Interviewer: What is the target, and where does the binder sit?

Designer: It is a DUF2767 family protein from Pantoea, possibly one domain of it. The site is mostly helical, with leucines and methionines among tyrosines and polar residues. Every structure and binding effect here is computed, and none is measured.

Interviewer: The target sequence is: MSDYDELSESVYQEACRIVGQLCFMLAENDAETDREQLVYQLQMLLDLMQEYASDYTIALELALEQLSKK

The starting minibinder, of 94 residues, is: SNPYTLILIYLLIDAFTYELREVRDRSRATGVDPHDETLDLVEGLLELAQIVAEMYGDDSPRVKSIISSIRSVVDKVENGEADVQDAIELLEAI

In silico complex, binder last:
């Protein structure tokens, strides 16, 4: 496998972790945990982090892409 | 009311803790002193947490307490009292 394939798997795992954490935090606060709310919060986080962007924001972008495909 | 203020600030803490772990790992691999990068990250976290509180107009005691905790981490790193690993642990405790 190429280095790109390994990076894609690592990024995918981090995206899953971020989404899972957000789901738990929304539920813990009795907030909606539907797709629209997840996308909204992740987009807000990405927008805030653009000036500090690195490997973490790649995972955010992947999460947003996956949640938006339907 | 505003659970979203706290949610976003906690997500920011998680994101910046991730970045701090990357800084730590690079420093361990290269021998480069991580201080400037560590300070830049915790200062960035503080700035963004304050922006989130302003966005939602949230001046509740819980939000103020979390921002105060982040500021304490910034002060400790700036003064040399906390290294990158200490900063990670302090943020994880929030």
């Amino acid at each position: 496998m190429s280095d790109y394939d390994e990076l894609s798997e690592s990024v995918y795992q981090e995206a899953c972790r971020i989404v899972g954490q957000l789901c738990f935090m929304l539920a813990e606060n009795d907030a909606e945990t539907d797709r629209e709310q997840l996308v909204y919060q992740l987009q807000m986080l990405l927008d805030l982090m653009q000036e500090y962007a690195s490997d973490y924001t790649i995972a955010l972008e992947l999460a947003l892409e996956q949640l938006s495909k339907k | 009311s505003n659970p979203y203020t706290l949610i976003l600030i906690y997500l920011l803490i998680d994101a910046f803790t991730y970045e701090l772990r990357e800084v730590r790992d690079r420093s361990r691999a290269t021998g480069v002193d991580p201080h400037d990068e560590t300070l830049d990250l915790v200062e960035g976290l503080l700035e963004l947490a304050q922006i989130v509180a302003e966005m939602y107009g949230d001046d509740s005691p819980r939000v103020k307490s979390i921002i105060s905790s982040i500021r304490s981490v910034v002060d400790k790193v700036e003064n040399g009292e906390a290294d990158v690993q200490d900063a990670i642990e302090l943020l994880e405790a929030i």

What do the binder substitutions Leu8→Val, Leu12→Asn and Glu47→Trp do together?

Designer: They are expected to reduce affinity greatly. In the binder's first helix, Leu8 rests on target Met44 and Leu12 on target Leu45. Their replacements only graze the target, as does Trp47 in the second helix. Lost hydrophobic packing is the likely cause, and the start remains the running best.

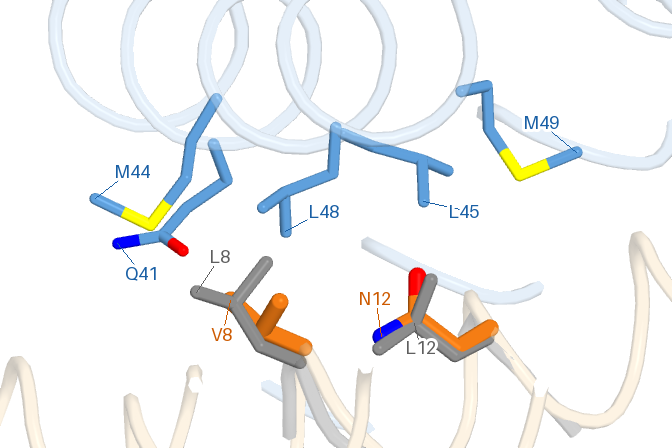
Leu8→Val and Leu12→Asn near target Met44, Leu45 and Leu48, with old side chains gray, new ones orange and target residues blue. Each close-up shows one of several predicted models, with close polar atoms joined by dashes; a bond that most other predictions lack is treated as absent in the text.

Interviewer: And Leu12→Val alone?

Designer: Predicted affinity is unchanged, so Leu12 stays. The shorter valine hardly reaches target Leu45, but binder Leu8 gains contact with target Leu48, which may compensate.

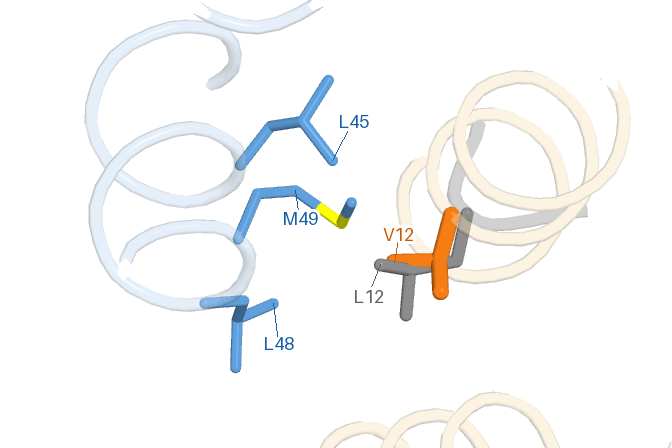
Leu12→Val beside target Leu45, Leu48 and Met49.

Interviewer: What about Leu11→Lys with Ala15→Ile?

Designer: This step is expected to reduce affinity sharply and is dropped. Leu11 lies against target Met25 and Leu45, and Ala15 against target Met49 and Tyr56. The variant cannot be placed reliably, so buried charge and crowding are only possible explanations.

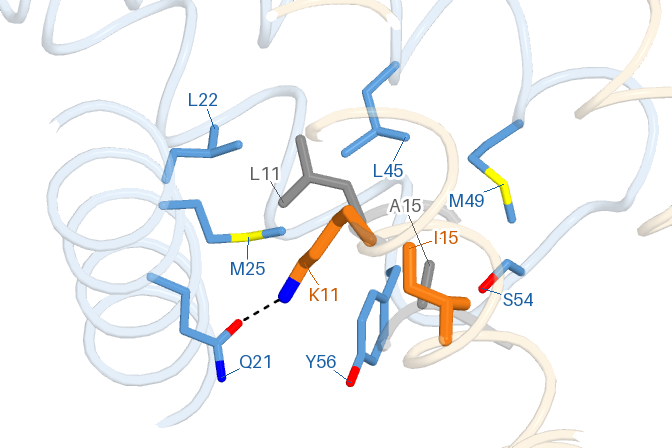
Leu11→Lys and Ala15→Ile with target Met25, Leu45, Met49 and Tyr56.

Interviewer: How do Ala15→Gly and Glu19→Ala fare?

Designer: They are expected to enhance affinity, and both enter the running best. Gly15 only brushes target Met49 and Tyr56, and Ala19 gives up a hydrogen bond to target Ser54. However, binder Leu12 now reaches target Leu48, and binder Glu22 hydrogen-bonds to the backbone of target Asp55. Less bulk or less negative charge may let the helix settle better.

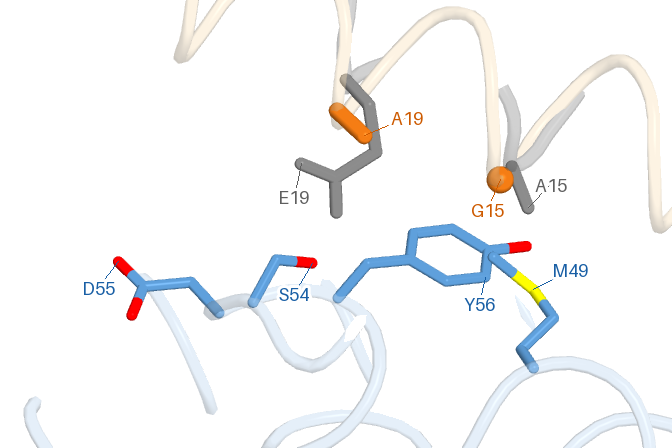
Ala15→Gly and Glu19→Ala near target Met49, Ser54, Asp55 and Tyr56.

Interviewer: What does Pro3→Met do?

Designer: It leaves expected affinity level and is not kept. Methionine retains proline's contact with target Asn29 and adds target Ala31, to no evident benefit.

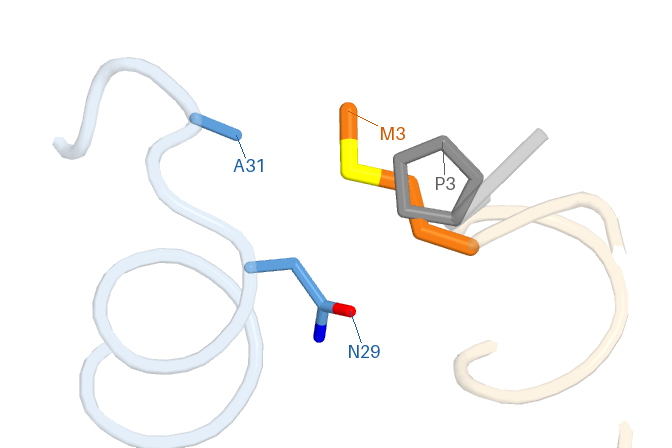
Pro3→Met beside target Asn29 and Ala31.

Interviewer: And Tyr4→Asn?

Designer: That is expected to enhance affinity, so it carries forward. Tyrosine lies across target Leu26, Ala31, Gln37 and Gln41, hydrogen-bonding to Gln37. Asparagine sheds the packing but bonds to both glutamines. Binder Ile7 also meets target Gln41, and binder Tyr56 bonds to target Tyr40, though binder Glu22 loses its backbone bond. A small amide seems to suit this polar patch.

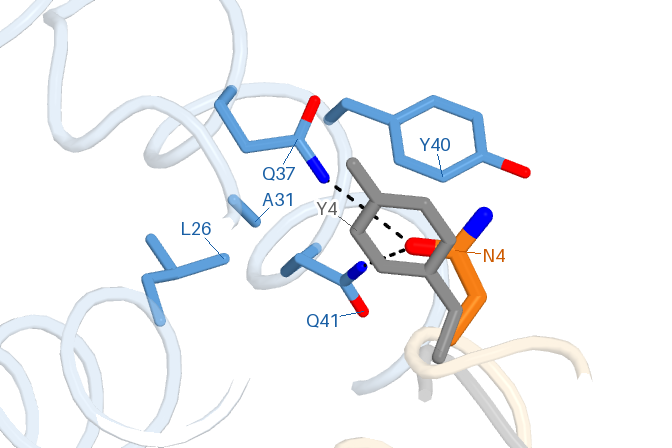
Tyr4→Asn among target Leu26, Ala31, Gln37, Tyr40 and Gln41.

Interviewer: What comes of Pro3→Ala, Ala19→Asn and Asp40→Ala?

Designer: Together they are expected to enhance affinity, and all join the running best. Position 3 still touches target Asn29, and position 40 still skims target Tyr52. Asn19 restores the hydrogen bond to target Ser54 without glutamate's charge near target Asp55. That is a plausible reason, but this step does not isolate it.

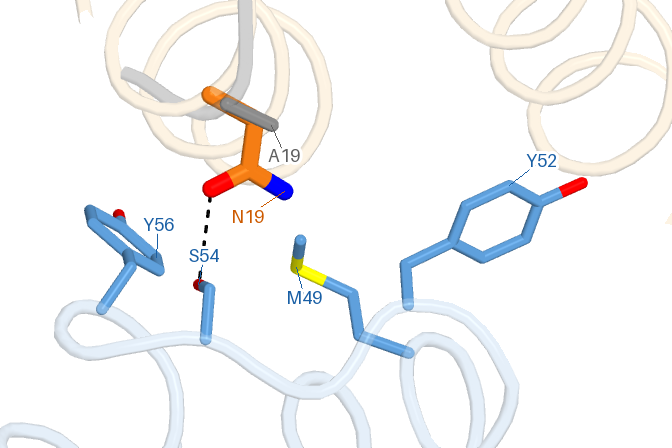
Ala19→Asn near target Tyr52, Ser54 and Tyr56.

Interviewer: How about Asn4→Gln with Leu41→Lys?

Designer: The pair is expected to reduce affinity and is set aside. Gln4 keeps the bond to target Gln41, but Lys41 largely loses leucine's packing against target Tyr52. Binder Ile7 and Leu8 also part from target Gln41 and Leu45, respectively. Either substitution could be responsible.

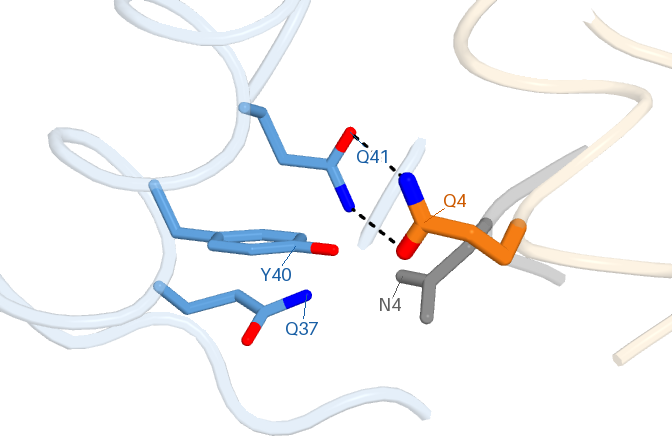
Asn4→Gln beside target Gln37, Tyr40 and Gln41.

Interviewer: And Ala3→Ile?

Designer: No real change in affinity is predicted, so Ala3 stays. Both side chains rest on target Asn29, and the extra bulk finds no new partner.

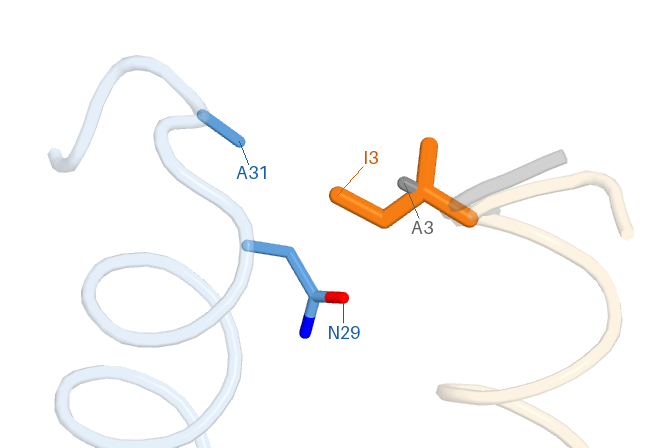
Ala3→Ile near target Asn29 and Ala31.

Interviewer: What happens with Leu11→Ile?

Designer: It is expected to reduce affinity greatly, so Leu11 remains. Isoleucine keeps target Met25 and Leu45 and adds Leu22, but binder Asp14 and Leu41 lose their packing against target Tyr56 and Tyr52, respectively. Branching next to the backbone may shift how the helix sits, even at equal side-chain size.

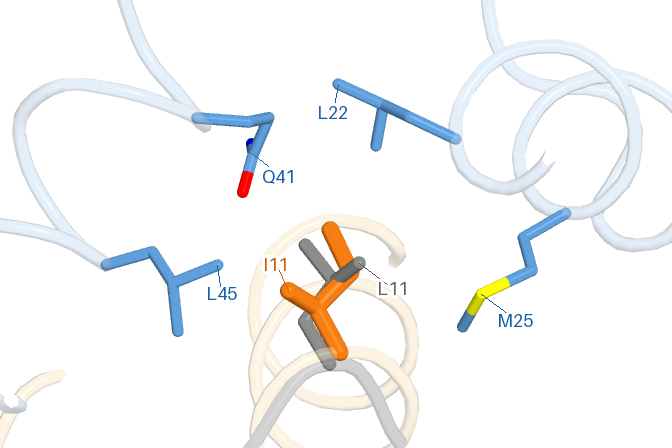
Leu11→Ile among target Leu22, Met25 and Leu45.

Interviewer: And Leu11→Trp with Asp14→Phe?

Designer: A large reduction in affinity is expected, and neither is kept. Tryptophan adds target Ile18 and Leu22 to leucine's partners. Phe14 touches target Met25 but forfeits aspartate's salt bridge to target Arg17 and hydrogen bond to target Tyr56. Added hydrophobic contact apparently cannot offset the lost polar pairing, possible crowding, or both.

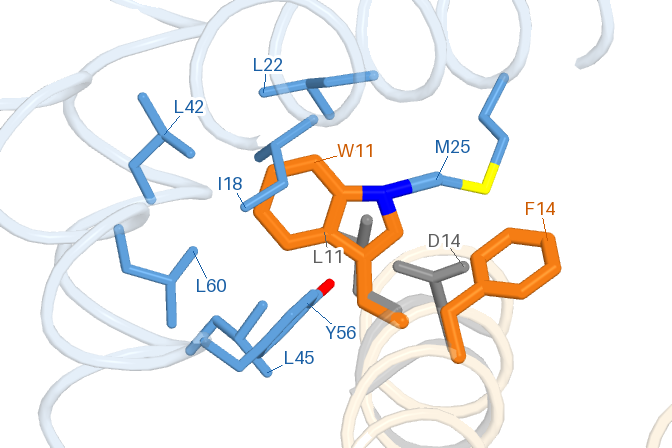
Leu11→Trp and Asp14→Phe with target Ile18, Leu22, Met25, Leu45 and Tyr56.

Interviewer: What does Leu6→Ala do?

Designer: Expected affinity holds steady, and the running best stands. Leu6 only brushes target Asn29, and alanine makes no lasting contact. New hydrogen bonds from binder Asn4 and Arg62 to target Gln37 and Asn29 bring no apparent gain.

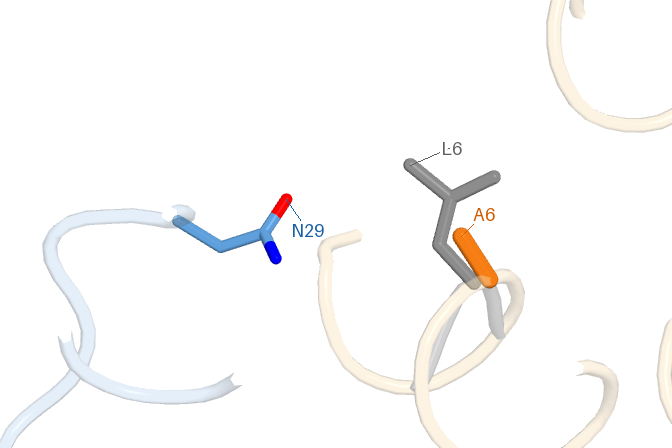
Leu6→Ala beside target Asn29.

Interviewer: And Tyr18→Phe?

Designer: This is predicted to be neutral for affinity, so Tyr18 stays. Either ring lies against target Glu14, Asp55 and Tyr56, suggesting that the hydroxyl matters little.

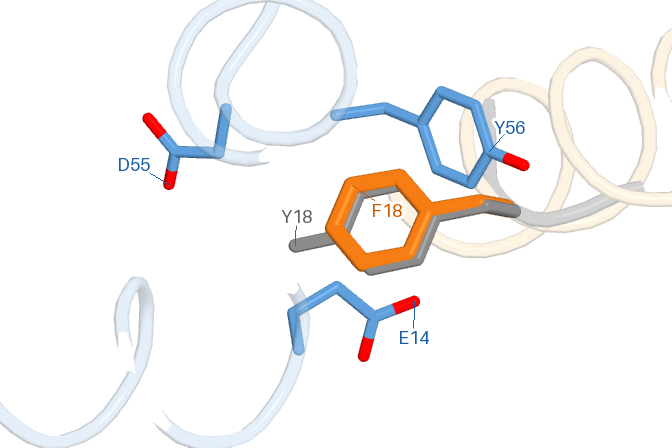
Tyr18→Phe with target Glu14, Asp55 and Tyr56.

Interviewer: How does Gly15→Lys fare?

Designer: It is expected to reduce affinity steeply and is dropped. Where glycine hardly meets the target, lysine presses against target Ile18 and Met49 and bonds to the backbone of target Tyr56. Meanwhile binder Ile7 and Leu12 lose target Gln41 and Leu48, as though the long side chain props the helix away.

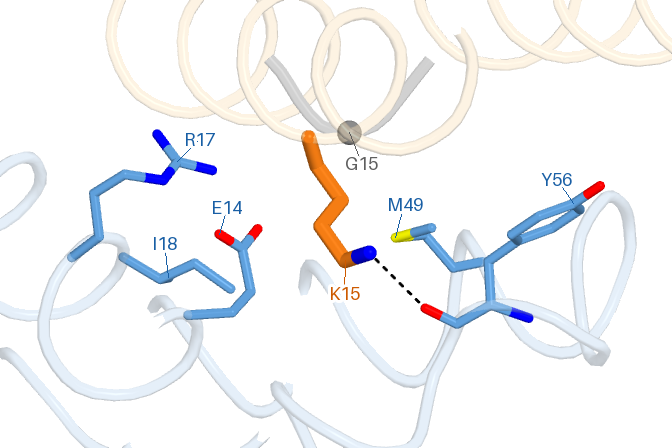
Gly15→Lys near target Ile18, Met49 and Tyr56.

Interviewer: What about Gly44→Met, in the second helix?

Designer: Reduced affinity is expected, so Gly44 remains. Methionine packs against target Tyr52, which glycine only skims, but binder Phe16, Leu41 and Leu48 all lose that ring. It probably intrudes on the space they form around it.

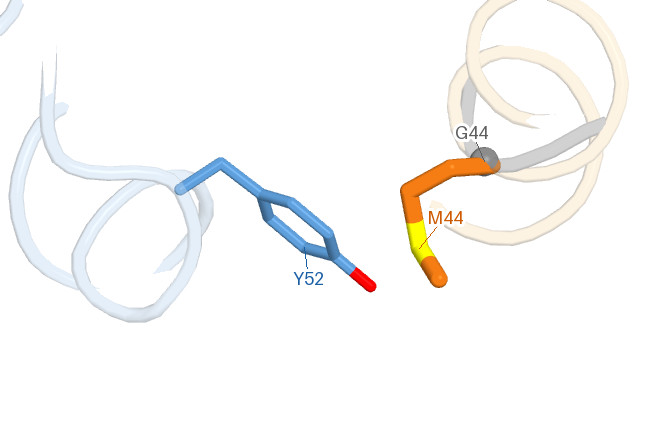
Gly44→Met beside target Tyr52.

Interviewer: And Gly15→Met with Asn19→Ser?

Designer: They are expected to reduce affinity greatly and are not kept. Met15 reaches target Ile18, Leu45, Met49 and Leu60, while Ser19 trades the bond to target Ser54 for contact with target Tyr56. Despite gains elsewhere, binder Ile7, Leu8 and Leu11 lose target Gln41, Met44 and Met25, respectively. Bulk at position 15 again seems disruptive, though serine may contribute.

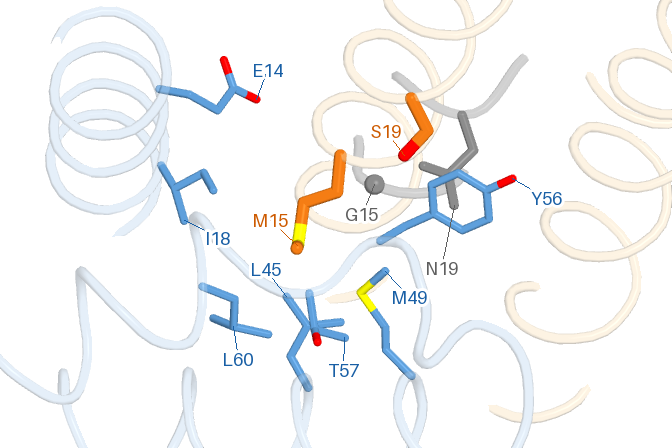
Gly15→Met and Asn19→Ser among target Ile18, Leu45, Met49, Tyr56 and Leu60.

Interviewer: What do Ala3→Pro and Ala40→Glu do?

Designer: Predicted affinity is about the same, so both alanines stay. Contact with target Asn29 persists, and target Tyr52 remains at the edge of reach. Since proline and a negative charge return at no evident cost, Asn19 is the likeliest source of the earlier joint gain.

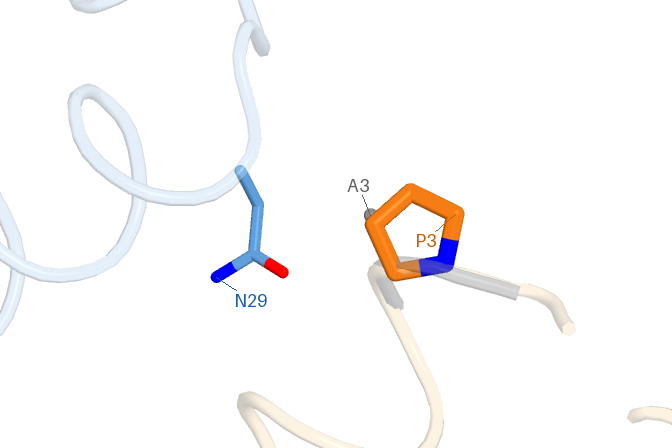
Ala3→Pro beside target Asn29.

Interviewer: Which design is best overall?

Designer: The one carrying Pro3→Ala, Tyr4→Asn, Ala15→Gly, Glu19→Asn and Asp40→Ala. Together these are expected to enhance affinity greatly over the start, and the interface is modelled with confidence. Its sequence is: SNANTLILIYLLIDGFTYNLREVRDRSRATGVDPHDETLALVEGLLELAQIVAEMYGDDSPRVKSIISSIRSVVDKVENGEADVQDAIELLEAI

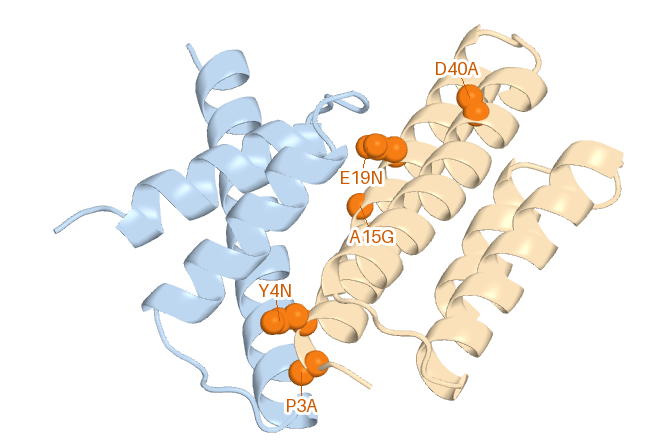
The final complex, with the target pale blue, the binder pale orange and side chains that differ from the start as orange spheres.

Interviewer: So what does this target want from a binder?

Designer: The predictions favor a hydrophobic helix face, with binder Ile7, Leu8, Leu11, Leu12 and Phe16 covering target Met25, Leu26, Met44, Leu45, Leu48 and Met49. From the second helix, binder Leu41 and Leu48 help enclose target Tyr52. Around that core, they favor matched polar groups: binder Asn4 with target Gln41, binder Asp14 with target Arg17 and Tyr56, and probably binder Asn19 with target Ser54. Binder position 18 accepts tyrosine or phenylalanine, and positions 3, 6 and 40 appear tolerant.

They also favor leucine specifically at binder position 11 and glycine at 15 and 44. The things to avoid are lysine in place of the packing leucines, and bulk that gains local contacts at the expense of the rest of the interface.